Q: A phenylalanine on a greasy helix marks this site on a GOLD domain-containing protein from Flavobacteriia.

The target is: MKKIAALIGIFLLVVSCSPENDEPNVNYELVPIQNVIIGDELYFGDENIITIQYSRPTTCHGFNGFVYEKDDFTRTIGVQNYVVENADCQAVTGEVIEKDFVFQPTATGMYTFKFWQGKDASGNNIFLELQREVIIQ

The starting nanobody is: EVQLVESGGRLVRTGGSLRLSCAASGSTVSSYNTGWFRQAPGKEREVVALLWGYTGHTWHADFVKGRFTISRDNAKNTVYLQMNSLKPEDTAVYYCAMIGFLTGKEYWGQGTQVTVSS

The predicted pose of the binder on its target:
């Protein structure tokens, strides 16, 4: 399919025309993950806690949940913030926010985790990539 | 392996209603942006409706606004297109698609035929 850029573009362009935005002046953006805390082994059927660490760019950013994509044994995770518009936003430095992602696998095996860390100078996504085995305890 | 399977397309009369289903397997629909597209013979594929997985926002093309509604059922891992007040010009093959916002991976179903008779 040669239309991948067009499909992505449709979703990006239409975002500004979202019909149900409340009156609040908020936008949404991905924020880069700085680091993760994850066990050496993960357990089938358990709630495995993966702690995501990130810093918000400004005092107007707040946690809005995870973006989470599943494809076979690959799990791709990103952090989404809401951003309050038309406010006196101050840059934030030295802050680390921790949010727990609960991973509850339904299959054993070797999983690849990809944590979104922003874009490089060419606009390509950067991922922190690691592998963990899911076993039966 | 992510797979999408459309169903529900059939022959209906003008003014009738029809619900299309897009069942996903190998992934969770709420983790993706999804949409319905259509292609009539001799025409280019066009976007009908969109659903953002993480916000739940929807969008509908002007030519179907008020008549078609995109929705999803997370428990059934299925995206729907409710089609009301059907017109002959709605005759097309309808496709569902999902795209990973982080990865850019694009998944398409094989399509389901909708025919609206006068």
């Amino acid at each position: 399919m040669k239309k991948i850029a067009a499909l992505i573009g449709i979703f990006l362009l239409v975002v500004s025309c979202s019909p149900e935005n409340d009156e609040p002046n908020v936008n949404y953006e991905l924020v880069p993950i700085q680091n993760v805390i994850i066990g050496d082994e993960l357990y089938f059927g358990d709630e495995n806690i993966i702690t995501i660490q990130y810093s918000r760019p400004t005092t107007c950013h707040g946690f809005n949940g995870f973006v989470y994509e599943k494809d076979d044994f690959t799990r791709t995770i990103g952090v989404q913030n809401y951003v309050v518009e038309n406010a006196d936003c101050q840059a934030v430095t030295g802050e680390v926010i921790e949010k727990d992602f609960v991973f509850q696998p339904t299959a054993t095996g070797m999983y690849t985790f990809k944590f979104w860390q922003g874009k490089d100078a060419s606009g390509n996504n950067i991922f922190l990539e690691l592998q963990r085995e899911v076993i039966i305890q | 392996e992510v797979q999408l399977v459309e169903s529900g397309g059939r022959l209906v009369r003008t003014g009738g209603s029809l619900r299309l289903s897009c069942a996903a397997s190998g992934s969770t629909v709420s983790s993706y942006n999804t949409g319905w597209f259509r292609q009539a013979p001799g025409k280019e594929r066009e976007v009908v409706a969109l659903l953002w997985g993480y916000t739940g926002h929807t969008w509908h093309a002007d030519f179907v606004k008020g008549r078609f509604t995109i929705s999803r059922d997370n428990a059934k891992n299925t995206v729907y297109l409710q089609m009301n007040s059907l017109k002959p010009e709605d005759t097309a093959v309808y496709y569902c698609a999902m795209i990973g916002f982080l990865t850019g991976k694009e998944y398409w179903g094989q399509g389901t035929q909708v025919t609206v008779s006068s």

How do they meet?

A: Every structure and outcome here is computed, not measured. With each chain numbered sequentially, target Phe11 lies against binder Asn33, Leu50, Trp52 and Ile99. CDR3 also reaches the strands around target Glu69. Each variant is compared with the template, the best design so far.

Q: Does the N33P, T103N, E106T variant bind more tightly than the template?

A: No, less tightly, by prediction. In the template, Asn33 touches target Phe11, Thr103 hydrogen-bonds to target Glu69, and Glu106 meets target Leu7. The variant has no reliable pose, so the cause is unclear.

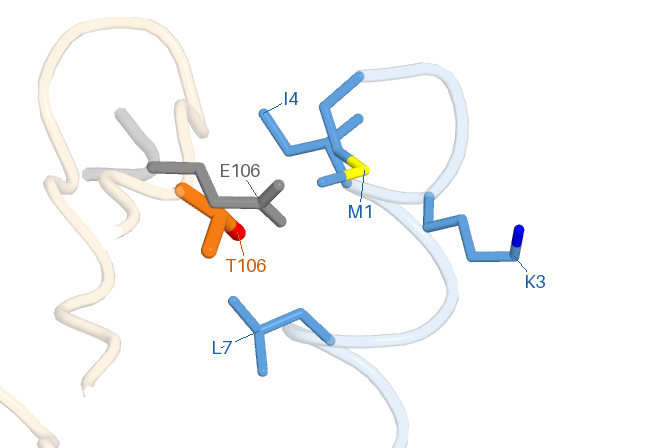
E106T overlaid on the template's pose, old side chain gray and new orange, with target Ile4 and Leu7 in blue. The close-ups each come from a single predicted structure, whose polar contacts are dashed; the text counts only contacts that most of the models share.

Q: Is the F101I variant a stronger binder?

A: Yes, predicted stronger, and it becomes the template. This CDR3 residue keeps its backbone hydrogen bond to target Glu69 but stops touching target Leu30. Binder Thr103 gains packing against that glutamate, so a smaller side chain may help the loop settle.

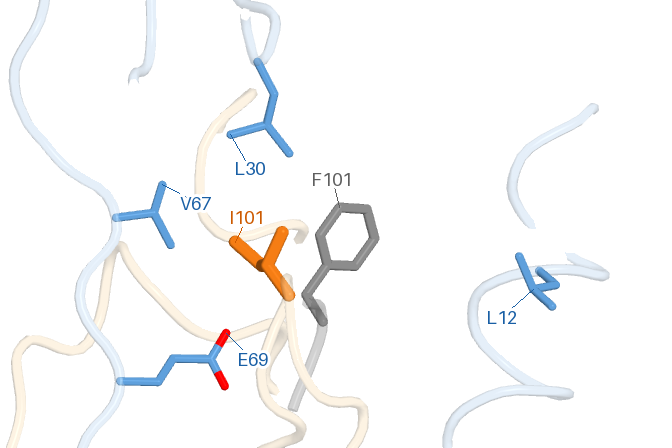
F101I with target Leu30, Val67 and Glu69.

Q: True or false: N33Y with Y54L leaves binding about equal?

A: False; predicted binding improves, and both carry forward. In CDR1, Tyr33 trades target Phe11 for Ile8 and Leu12. In CDR2, Leu54 loses target Tyr28 but keeps Glu29, Leu30 and a backbone hydrogen bond to Gln80. Either edit could be responsible.

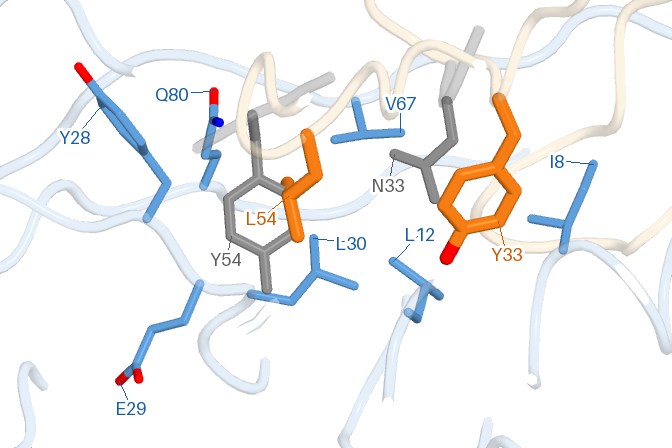
N33Y and Y54L with target Ile8, Leu12, Leu30 and Gln80.

Q: What is your estimate for Y33Q with G100R: is binding strengthened, weakened or preserved?

A: Greatly weakened, by this prediction, with no dependable pose. The edits replace a ring lying against target Ile8 and Leu12, and put a long, charged side chain where CDR3's Gly100 only grazes target Glu69.

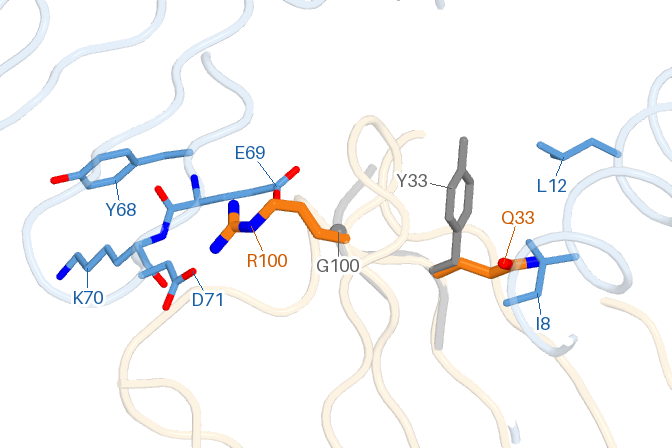
Y33Q and G100R overlaid on the template's pose, with target Ile8, Leu12 and Glu69.

Q: Should Y33I with G100R bind worse than the template?

A: Yes, far worse in the prediction, again without a trustworthy pose. Isoleucine keeps position 33 hydrophobic, so I suspect the shared arginine crowds the loop near target Glu69, though both variants also lose Tyr33.

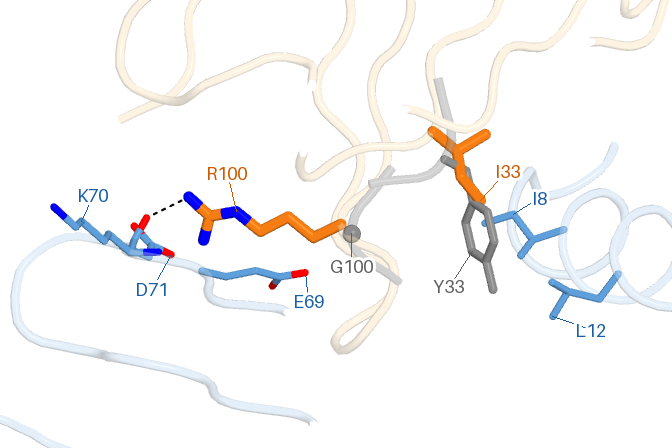
Y33I and G100R with target Ile8, Leu12 and Glu69.

Q: Does the Y32R, W59P, L102K variant bind more tightly?

A: No, much less tightly, as modelled, and its placement is uncertain. The template's Tyr32 skims target Glu69 and Lys70, Trp59 touches target Phe11, and Leu102 fills a pocket including target Val67, Ile77 and Trp116. Burying lysine there is plausibly costly, but that edit isn't isolated.

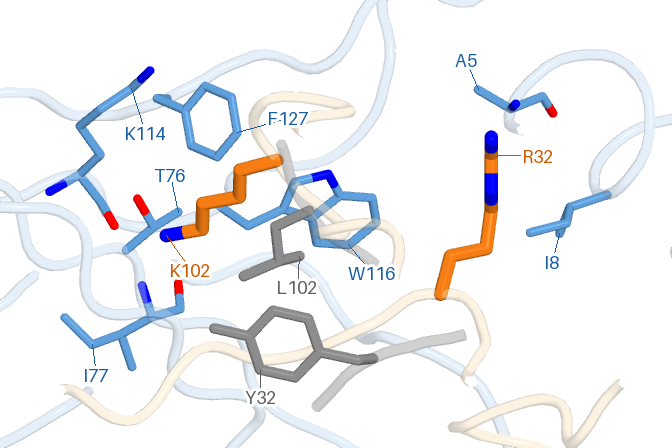
L102K and Y32R overlaid on the template's pose, with target Ile8, Ile77 and Trp116.

Q: Is the W52G, I101F, E106T variant stronger?

A: No, predicted far weaker. Gly52 gives up tryptophan's packing against target Phe11, Leu12 and Val15, and Thr106 loses target Ile4. Phe101 adds target Leu30 and Val67, which apparently cannot offset the lost hold on the helix.

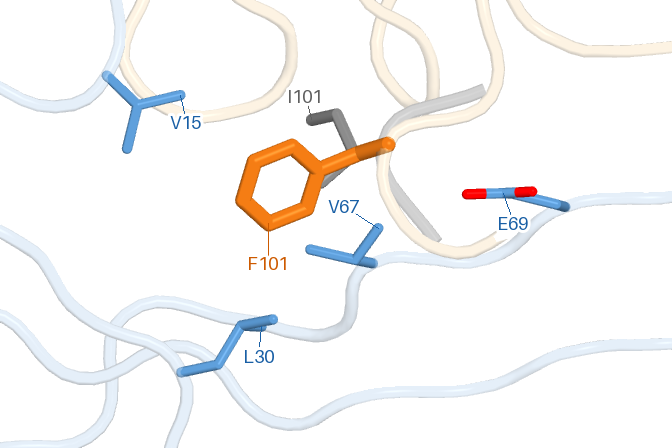
I101F with target Leu30, Val67 and Glu69.

Q: True or false: the T34V variant and the template bind about equally?

A: True, by prediction, so the template stays. Neither side chain at this CDR1 position makes lasting contact with the target, and their similar shapes may make them interchangeable here.

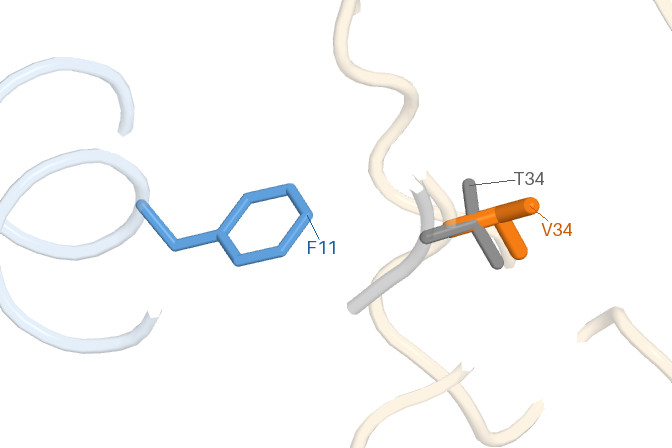
T34V with target Phe11.

Q: How do you estimate Y33N with W52Y affects binding?

A: The pair strengthens it, by this prediction, and enters the template. Asn33 returns from target Ile8 and Leu12 to Phe11. Tyr52 keeps target Phe11 and Val15, swaps Leu12 for Val14, and hydrogen-bonds to Phe11's backbone. The two may fit that stretch of helix better together.

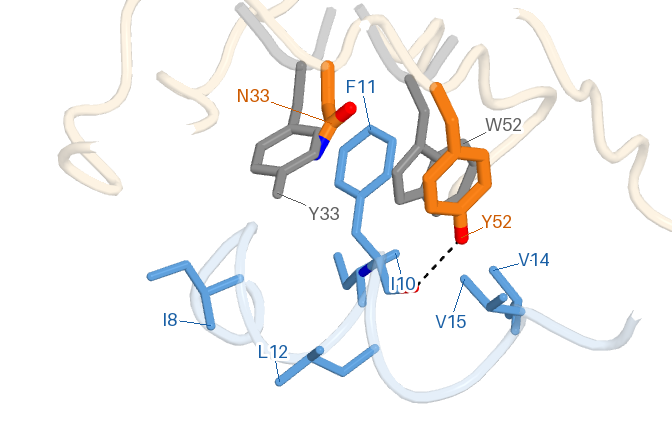
Y33N and W52Y with target Phe11, Val14 and Val15.

Q: In deciding what to keep, should we expect T103I to bind worse?

A: Yes, it is predicted worse. Isoleucine adds contact with target Phe127 and keeps the backbone bond to target Glu69, but loses threonine's side-chain hydrogen bond to that glutamate. The hydroxyl seems worth more than extra hydrophobic surface.

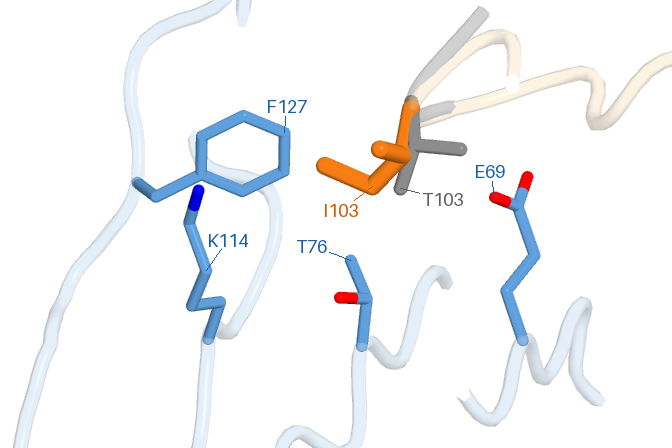
T103I with target Glu69, Thr76 and Phe127.

Q: Does I101R make the nanobody bind more tightly?

A: No, far less tightly, as computed. Arginine retains the backbone bond to target Glu69, touches target Val67 and hydrogen-bonds to target Gln80. Those gains don't explain the drop; partly burying a charge might.

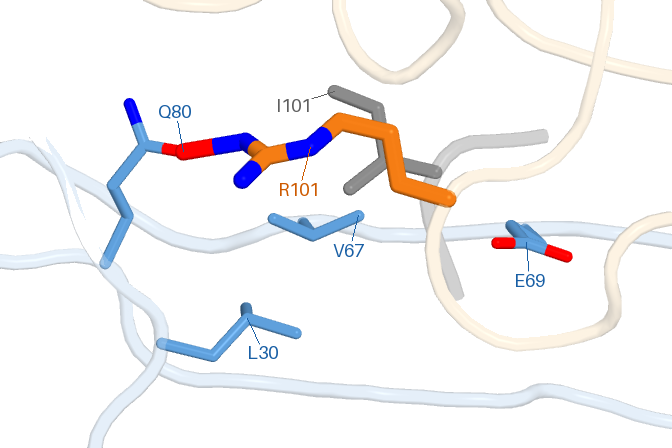
I101R with target Val67, Glu69 and Gln80.

Q: Is the G26Y, N33V, T34V variant a stronger binder?

A: No, predicted weaker. Tyr26 only brushes target Lys70, as glycine does. Val33 adds target Ile8 to Phe11, and Val34 loses a marginal contact with the latter. Framework Phe37 loses target Leu7 and Ile10, suggesting these CDR1 edits alter how the helix sits.

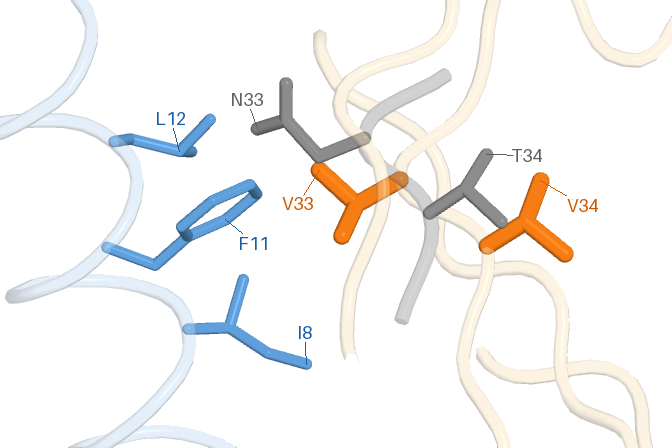
N33V and T34V with target Ile8, Phe11 and Leu12.

Q: True or false: N33F leaves binding about equal?

A: True, as modelled, and the template keeps Asn33. The ring reaches target Ile8 and Leu12 as well as Phe11, but binder Phe37 and Leu50 both lose target Ile10. The gains and losses may cancel.

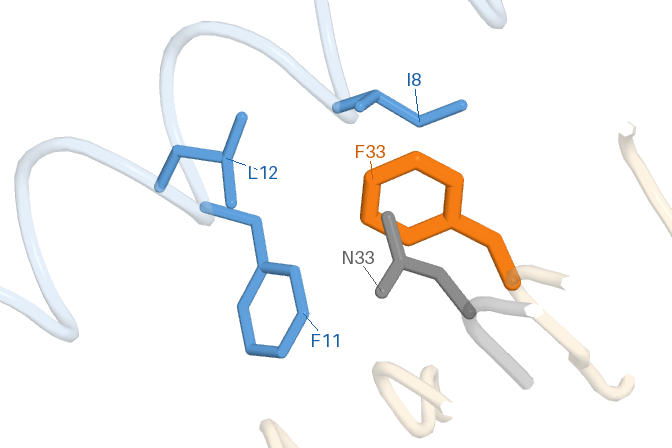
N33F with target Ile8, Phe11 and Leu12.

Q: What is your best estimate for I99L with L102F?

A: Predicted binding weakens sharply. Leu99 keeps the contacts with target Leu7, Ile8 and Phe11. Phe102 stays in the pocket but loses target Ile77 and a backbone hydrogen bond to target Asn125. The ring may be too bulky, although I99L could contribute.

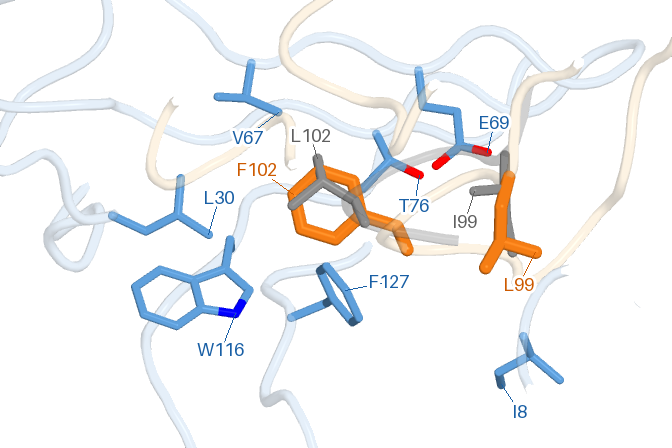
I99L and L102F with target Ile8, Val67, Trp116 and Phe127.

Q: Should Y52F with L54H bind worse?

A: Yes, far worse, by prediction. Phe52 packs as tyrosine does but lacks the hydroxyl to bond with target Phe11's backbone. His54 leaves the patch around target Leu30 and Gln80 for Val67 and the backbone of Phe66. Either lost anchor could matter.

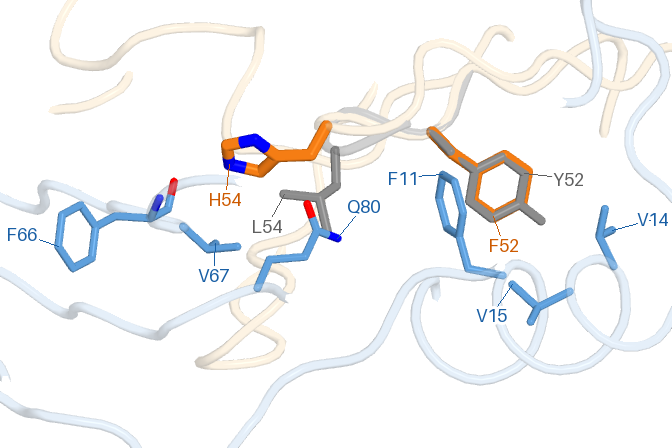
Y52F and L54H, the template overlaid on the new pose, with target Phe11, Phe66 and Gln80.

Q: Does the T34V, Y52W, T55N variant bind more tightly?

A: Yes, more tightly, as computed, and it becomes the template. Trp52 keeps the hydrogen bond to target Phe11's backbone while losing target Val15. Val34 and Asn55 remain peripheral, and binder Ser27 gains a bond to target Lys70's backbone. The contacts single out no edit as the cause.

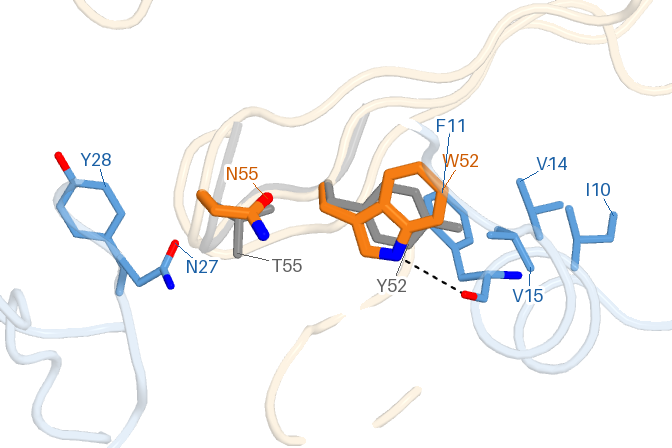
Y52W and T55N with target Phe11, Val14 and Tyr28.

Q: Is the S31F, N33I variant stronger?

A: No, predicted much weaker. Phe31 rests against target Tyr68 but cannot make serine's hydrogen bond to its backbone, and Ile33 loses target Phe11. The pose shifts and binder Trp52 loses its hydrogen bond too, so these small polar residues may help align the interface.

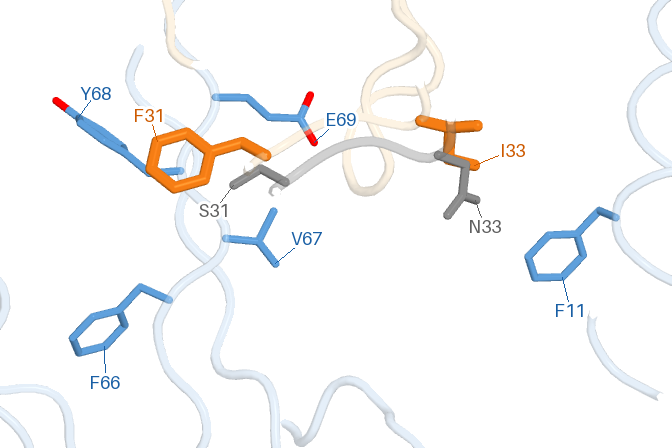
S31F and N33I with target Phe11 and Tyr68.

Q: True or false: the N33P, L54F, T103N variant binds about as well as the template?

A: False; it is predicted to bind far worse. Pro33 still touches target Phe11, but the binder shifts. Phe54 loses target Leu30 and the backbone bond to Gln80, while Asn103 keeps only its backbone bond to target Glu69. Losing several anchors on the strands probably contributes.

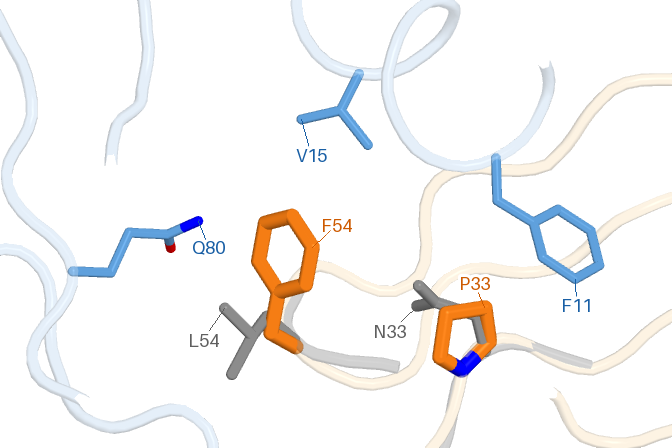
N33P and L54F, the template overlaid on the new pose, with target Phe11, Val15 and Gln80.

Q: Which design ranks highest overall?

A: The one differing from the start by T34V, Y54L, T55N and F101I. It is predicted to bind far better than the start, with a confidently modelled interface.

Its sequence is: EVQLVESGGRLVRTGGSLRLSCAASGSTVSSYNVGWFRQAPGKEREVVALLWGLNGHTWHADFVKGRFTISRDNAKNTVYLQMNSLKPEDTAVYYCAMIGILTGKEYWGQGTQVTVSS

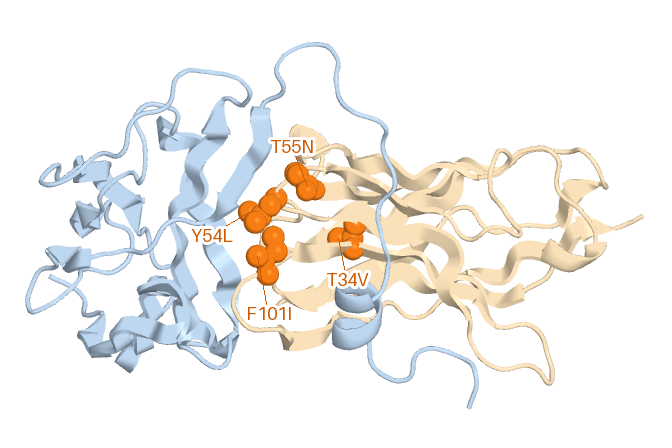
The final complex, target pale blue and binder pale orange, with side chains that differ from the start as orange spheres.

Q: What does this target want from a binder?

A: The predictions favor a hold on both helix and strands. On the helix side, binder Phe37, Leu50, Ile99 and Trp108 supply a hydrophobic surface. Position 52 suits an aromatic that can donate a hydrogen bond to target Phe11's backbone, meaning tryptophan or tyrosine, and position 33 accepts asparagine or an aromatic ring.

On the strands, they favor binder Leu102 in the hydrophobic pocket, Leu54 beside target Leu30 and Gln80, and Ser31 bonding to target Tyr68's backbone. Binder Ile101 and Thr103 hold target Glu69 through their backbones and the threonine hydroxyl, while Lys105 pairs with target Asp71.

Single edits argue against phenylalanine or arginine at binder position 101 and isoleucine at 103. Arginine at 100, lysine or phenylalanine at 102, and proline, valine or isoleucine at 33 also look best avoided, though they appear only alongside other edits.